# Nanobody substitutions against an AsnC/Lrp ligand binding domain protein

The target was a transcription regulator AsnC/Lrp ligand binding domain-containing protein from Nitrososphaerota.

Target sequence: MEKSSVTYAPPEAAFIMINCEMGYELSVEEELRNITGITEIERTIGNYDIVAKVEVQSVKTLRDIITFKIRRIKEVRSTTTLMCIDSTLPMIAQ

Starting nanobody, numbered sequentially along the chain: DVQLQASGGGSVQAGGSLRLSCVASQNILDLVEMGWYRQVPGSQRERVALIRLNRLTYAGSVEGRFTISRDNAKNSIYLQMNNLKPEDSAVYYCRADYLRTYWGQGTQVTVSS

Predicted structure:
């Protein structure tokens, strides 16, 4: 019943793989937590230091968050974006 | 730069209803979050209702009486306020988050006994 008051719009999501300056992973993680649009943050071992998930409702805003918020964090060396695939496509009548 | 235009305030007797509207200057699906806050003189703005993605959040004091809604085609959100009480009297502000927080101008709601 409550859901009828909001027209559904499919979310756009991406995982952002982040490499930080050595020793700054915790401070970068803290800055990421202050960015509206990031819904998950994990510190990782391997080729990347942090993986963040961005969930918004437009690709434009997803790119803007990456460019103007995430990449503006001083100790972020690089980012790599993996766009999530939406598997909820409707069945085509056959 | 996001501009927000709020309207629909006014005076009503307790038990009455009002509907607030907020029109955004850009596509509201580009905004990360939208919602309504309210403020009485001398207090901080308090959250009333939010839309983020397709999820709605309400302050406990208004749950069941207020309904936030979104019309993507009109670039608008609304706040339907039913069963109004004198303690709902406040200036109501539309808020949007994008790369930063934007506020609309307030609209006064006055509920008389």
């Amino acid at each position: 019943m409550e859901k009828s008051s909001v027209t559904y719009a499919p979310p756009e999501a991406a995982f952002i793989m982040i490499n930080c300056e050595m020793g700054y992973e915790l401070s970068v993680e803290e800055e990421l937590r202050n960015i509206t649009g990031i819904t998950e943050i994990e510190r990782t071992i391997g080729n990347y230091d942090i993986v963040a998930k961005v969930e918004v409702q437009s690709v434009k805003t997803l790119r803007d968050i990456i460019t103007f918020k995430i990449r503006r964090i001083k100790e972020v060396r690089s980012t790599t974006t993996l766009m999530c695939i939406d598997s909820t496509l409707p069945m085509i009548a056959q | 730069d996001v501009q927000l235009q709020a309207s629909g305030g006014g005076s009503v007797q307790a038990g009455g209803s009002l509907r607030l509207s907020c029109v955004a200057s850009q596509n509201i699906l580009d905004l990360v979050e939208m919602g309504w806050y309210r403020q009485v003189p001398g207090s901080q703005r308090e959250r009333v209702a939010l839309i983020r993605l397709n999820r709605l959040t309400y302050a406990g004091s208004v749950e069941g009486r207020f309904t936030i809604s979104r019309d993507n085609a009109k670039n608008s959100i609304y706040l339907q306020m039913n069963n109004l009480k004198p303690e709902d009297s406040a200036v109501y502000y539309c808020r949007a988050d994008y790369l930063r927080t934007y506020w609309g101008q307030g609209t006064q709601v006055t509920v008389s006994s």

All structures and changes in binding described here were computed, and none was measured.

## L53F, Y98N and L99I

With L53F, Y98N and L99I together, computed binding went far down from the starting design. The binder's Leu53, in CDR2, had rested against target Glu55, Val56 and Gln57. In CDR3, Tyr98 had hydrogen-bonded to target Lys60 and Asp64, and Leu99 had lain against the helical residues Asp64, Ile65, Phe68 and Lys69. The variant could not be placed reliably, and no single substitution could be blamed.

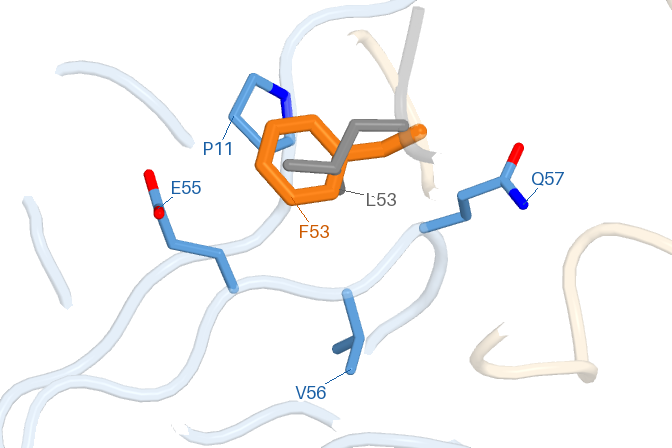
L53F near target Pro11, Glu55, Val56 and Gln57, with the old side chain gray, the new one orange and target residues blue. These views use one predicted model apiece and draw its polar contacts as dashes; the text follows the consensus of the predictions, so the two can differ.

## L29V

L29V, in CDR1, was expected to be a much weaker binder than the start. Leu29 had touched target Ala9 and Gln57, whereas the variant had no dependable binding position. Valine is also hydrophobic but is shorter and branches next to the backbone, so it may have lacked the reach.

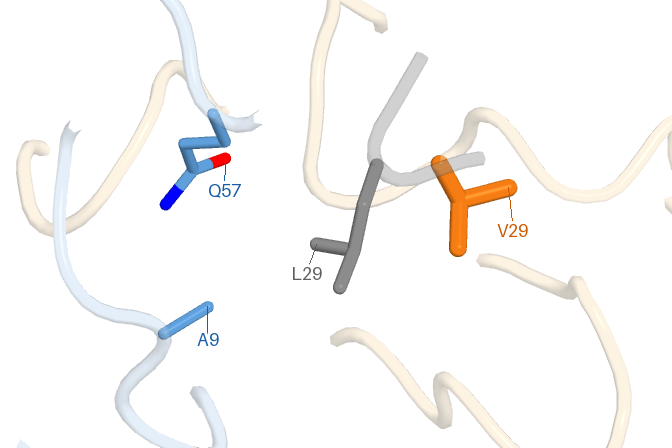
L29V laid onto the earlier design's pose, beside target Ala9 and Gln57.

## L53N

Computed binding fell sharply with L53N alone. Asn53 met target Pro11 in place of Glu55, Val56 and Gln57, and the backbone hydrogen bond to Gln57 disappeared. The binder's Leu29 also lost target Ala9, while framework Ile68 and Ser69 lost target Ser5. A polar amide probably could not replace leucine's nonpolar surface against the target strand.

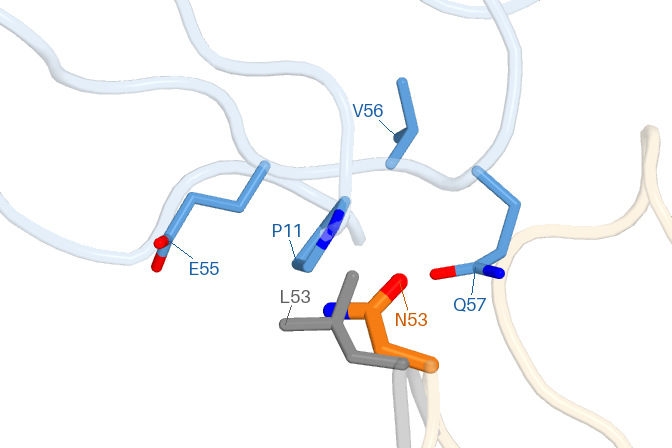
L53N with target Pro11, Glu55, Val56 and Gln57.

## Y98W

The Y98W variant was predicted to be a far weaker binder than the start. Tyr98 had leaned on target Thr61 while hydrogen-bonding to Lys60 and Asp64, but the tryptophan complex was too uncertain to read. The bulkier ring carries its hydrogen-bond donor in a different place and may have been unable to reach Asp64.

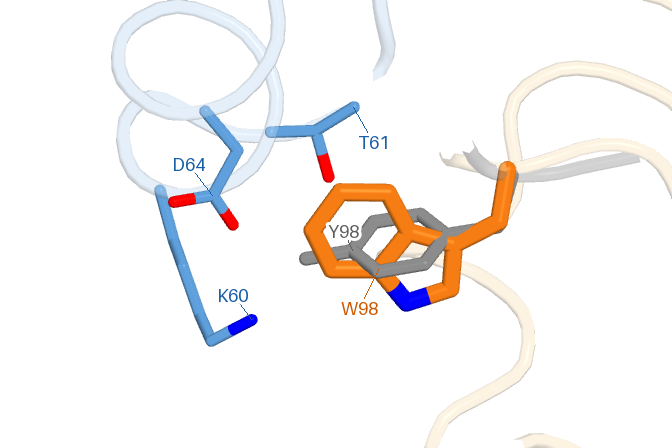
Y98W beside target Lys60, Thr61 and Asp64.

## R52I

R52I, in CDR2, sent computed binding steeply down. Arg52 had only grazed target Thr36, Gly37, Ile38, Thr39 and Glu55, yet the variant had no trustworthy placement. Such light contacts did not explain the loss, though arginine's charge near Glu55 or its support of the binder loop might have mattered.

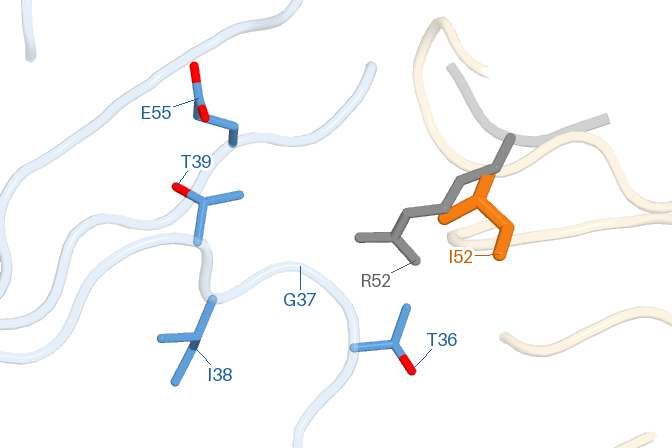
R52I near target Thr36, Gly37, Ile38, Thr39 and Glu55.

## D30I

A much weaker binder was also expected from D30I, in CDR1. Asp30 had hydrogen-bonded to target Ser58 and, through its backbone, to Thr61. Isoleucine's side chain cannot accept a hydrogen bond, which may be part of why no reliable complex emerged.

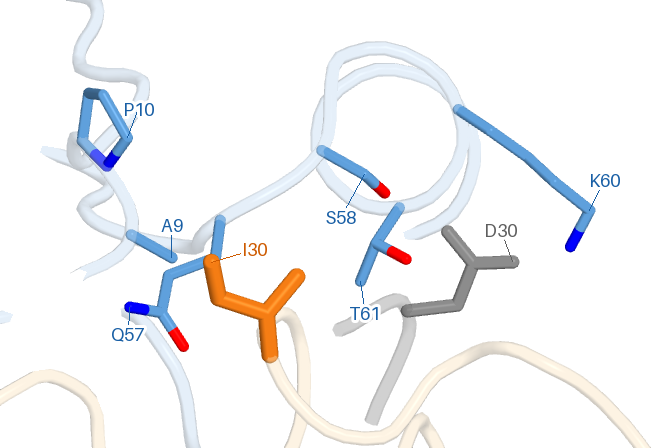
D30I laid onto the earlier design's pose, with target residues including Gln57, Ser58, Lys60 and Thr61.

## Y98F

Computed binding went far down with Y98F, and the binder's position became uncertain. Phenylalanine kept the ring and removed only the hydroxyl, the group able to bond with target Lys60 and Asp64. This suggested that polar contact with the helix mattered more than an aromatic surface against Thr61.

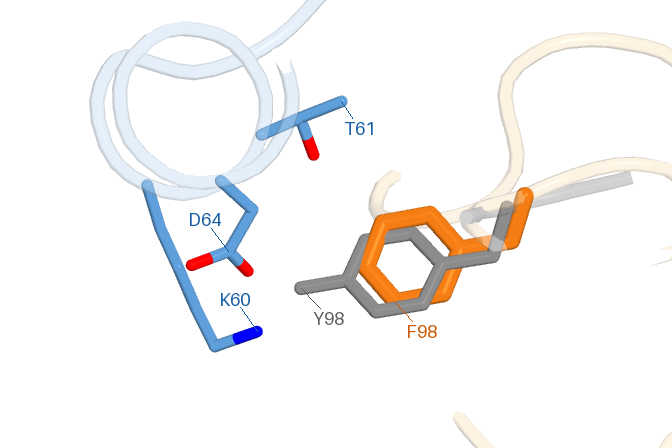
Y98F with target Lys60, Thr61 and Asp64.

## R52N

R52N was expected to be a weaker binder than the start. Of the target residues that arginine had brushed, Asn52 retained only a faint contact with Thr36. The binder's Asn54 lost its hydrogen bonds to target Ala9 and Gln57, Leu29 lost Ala9, and Leu53 picked up Pro11. Since both a nonpolar and a polar replacement fared poorly, Arg52 may have helped hold its neighbors in position.

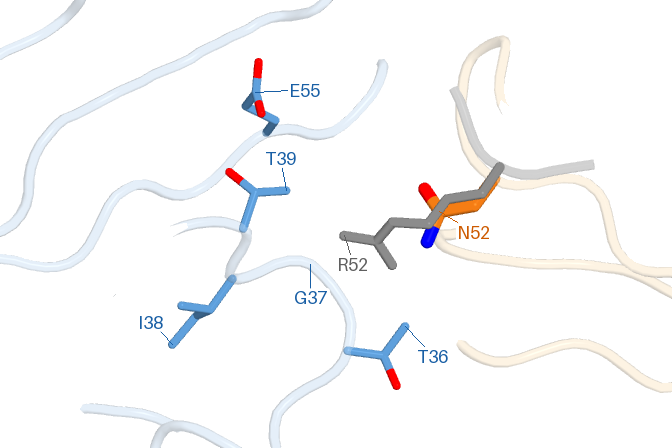
R52N near target Thr36, Gly37, Ile38, Thr39 and Glu55.

## D30Y

With D30Y, computed binding went down. Tyr30 kept the backbone hydrogen bond to target Thr61 and lay against Ser58 and Lys60, but the bond to Ser58 was gone. The binder's Asn54 and Arg70 also stopped bonding to target Gln57, and Ser69 left target Ser5. As with isoleucine, a larger nonpolar surface seemed a poor trade for aspartate's compact hydrogen-bond acceptor.

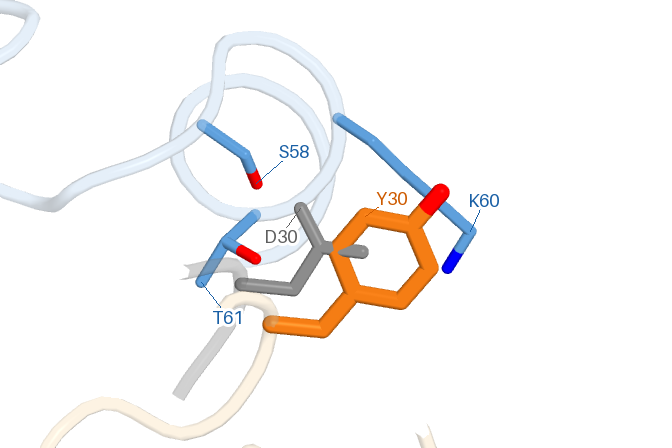
D30Y beside target Ser58, Lys60 and Thr61.

## D97E

D97E, in CDR3, was expected to be a stronger binder than the start and was carried forward as the best design so far. Glu97 touched target Thr36 just as Asp97 had, while the backbone hydrogen bond from binder Ile68 to target Ser5 dropped out. The contacts did not account for the gain, although the extra methylene may have let the same charge sit more comfortably.

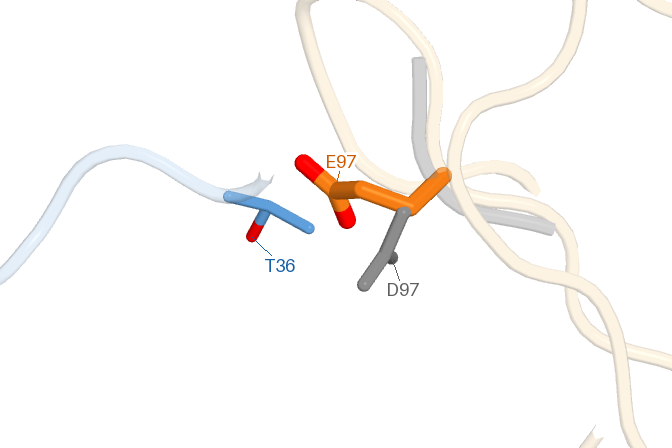
D97E next to target Thr36.

## L53Y, L56F and L99I

Adding L53Y, L56F and L99I to the D97E design drove computed binding far down. The leucines had touched separate parts of the target: Leu53 the stretch from Glu55 to Gln57, Leu56 the loop residue Val6, and Leu99 the helix around Ile65 and Phe68. The variant could not be positioned with confidence. Larger rings or altered branching might have spoiled the fit, but their effects could not be separated.

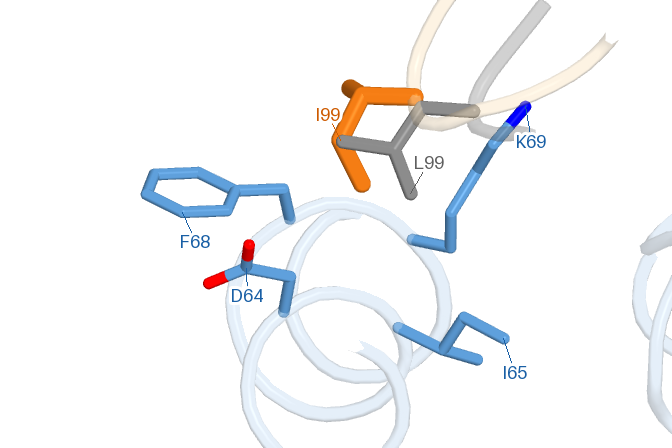
L99I with target Asp64, Ile65, Phe68 and Lys69.

## Y98R

Computed binding went up when Y98R was added to the D97E design, and this variant became the best design so far. Tyrosine's hydrogen bonds to target Lys60 and Asp64 gave way to a salt bridge with Asp64 and a hydrogen bond to Thr61. Arg98 also lay near the like charge of Lys60, a cost that the new interactions apparently outweighed. Phenylalanine and tryptophan had already suggested that a ring alone was not enough here, and arginine showed that the prediction did not require one.

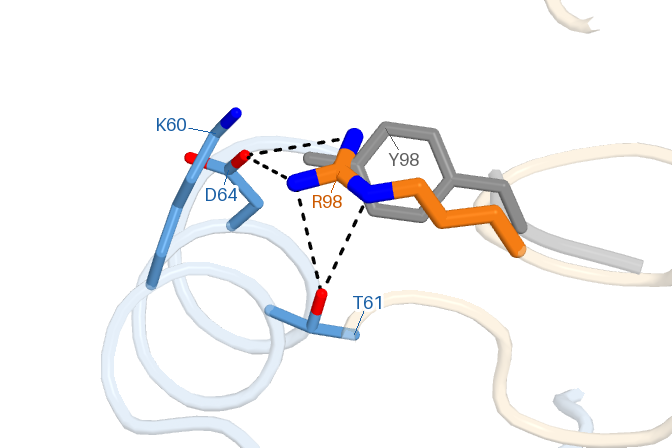
Y98R beside target Lys60, Thr61 and Asp64.

## R98H

R98H was expected to be a far weaker binder than the design carrying D97E and Y98R. His98 merely rested against target Thr61, without the hydrogen bond to it or the salt bridge to Asp64. Histidine is shorter and mostly uncharged at neutral pH, so it probably lacked both the reach and the charge to engage Asp64.

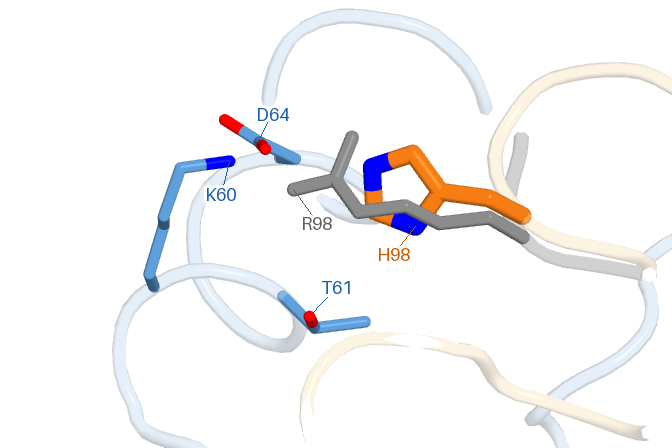
R98H with target Lys60, Thr61 and Asp64.

## T101V

T101V, in CDR3, left computed binding about level with the best design so far and was not kept. Neither threonine nor the similarly sized valine made lasting contact with the target. The binder's Glu97 gained a hydrogen bond to target Thr36, but this brought no clear benefit.

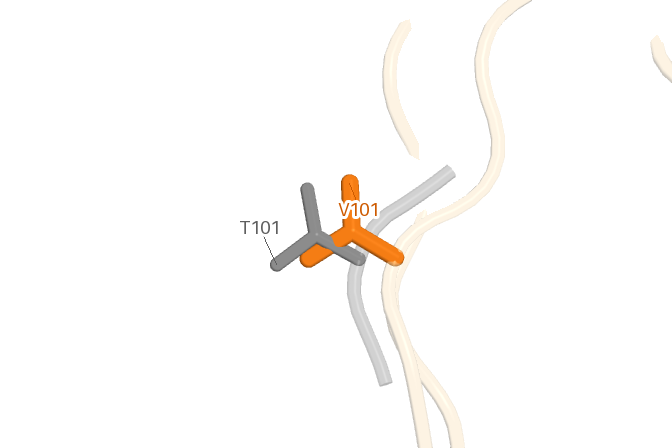
T101V, with no target residue close enough to be drawn.

## L29K

The L29K variant was predicted to be a weaker binder than the best design so far. Leucine had sat against target Ala9 and Gln57, whereas Lys29 only skimmed Gln57 and Ser58. The binder's Asn54 lost its hydrogen bonds to target Ala9 and Gln57, and Leu56 lost target Val6. Taken with the valine result, this suggested that the site needed both leucine's reach and its nonpolar tip.

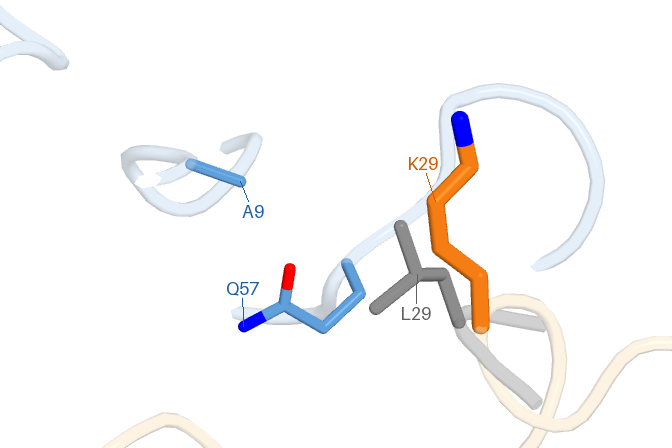
L29K near target Ala9 and Gln57.

## I28V, L31F and L56A

Together, I28V, L31F and L56A raised computed binding, and all were added to D97E and Y98R in the best design so far. Positions 28 and 31, in CDR1, had no consistent target contact before or after. In CDR2, Ala56 only grazed target Val6, against which leucine had rested, and the backbone of framework Arg70 gained a hydrogen bond to target Thr7. The smaller side chain may have let that target loop settle, or CDR1 may have been better supported, but no variant isolated the cause.

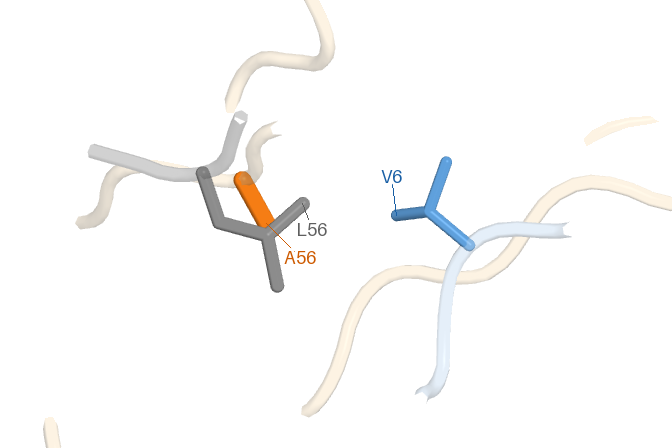
L56A beside target Val6.

## L53M

With L53M, computed binding was essentially unchanged from the best design so far, and leucine was retained. Met53 preserved the contacts with target Glu55, Val56 and Gln57 and added Pro11. A flexible hydrophobic side chain seemed able to do leucine's job where asparagine could not, though the added contact gave no evident advantage.

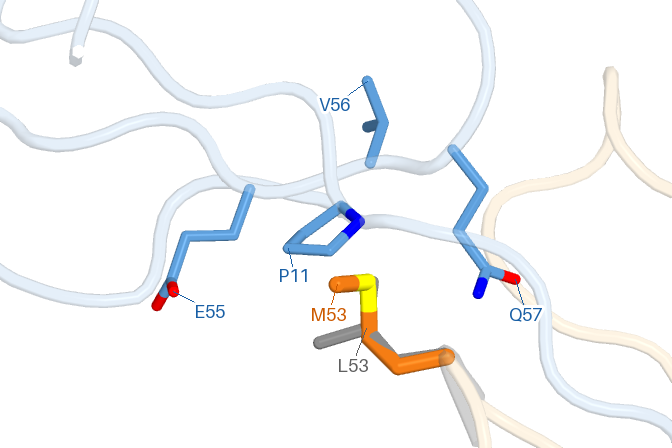
L53M with target Pro11, Glu55, Val56 and Gln57.

## The final design

The best design overall carried I28V, L31F, L56A, D97E and Y98R. It was expected to be a much stronger binder than the start, and its interface was predicted with confidence.

Final sequence: DVQLQASGGGSVQAGGSLRLSCVASQNVLDFVEMGWYRQVPGSQRERVALIRLNRATYAGSVEGRFTISRDNAKNSIYLQMNNLKPEDSAVYYCRAERLRTYWGQGTQVTVSS

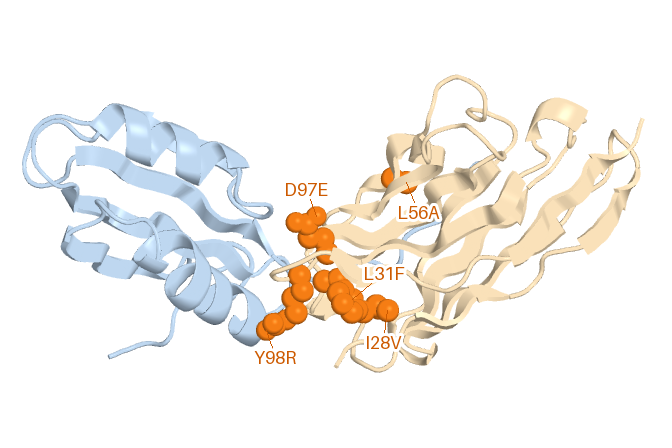
The whole final complex, with the target pale blue, the binder pale orange and the side chains that differ from the start as orange spheres.

## What the predictions favored for this target

At the target helix, the predictions favored a long side chain at binder position 98 that could donate a hydrogen bond to Asp64. Arginine did best and tyrosine served, while phenylalanine, tryptophan and histidine were strongly disfavored. The binder's Leu99 covered target Ile65 and Phe68, but was never changed alone. Glutamate was preferred to aspartate at position 97, where it hydrogen-bonded to target Thr36 in the final complex.

Around target Gln57, the predictions favored leucine at binder position 29 over valine or lysine, and leucine or methionine at 53 over asparagine. Aromatic residues at 53 appeared only in combinations, which fared very poorly. The binder's Asp30, bonded to target Ser58, was better kept than traded for isoleucine or tyrosine. Arg52 was also worth keeping despite its light contacts.

The remaining contacts came from residues that were never varied. The binder's Val32 touched target Thr36 and Val56, while Ile51, Asn54 and framework Ile68, Ser69, Arg70 and Asn72 held the target loop from Ser5 to Ala9. Leucine at binder position 56 was dispensable, at least alongside Val28 and Phe31. Several variants with lower computed binding lost the hydrogen bond from binder Asn54 to target Gln57, so the predictions argued against substitutions that disturbed the polar contacts around that residue.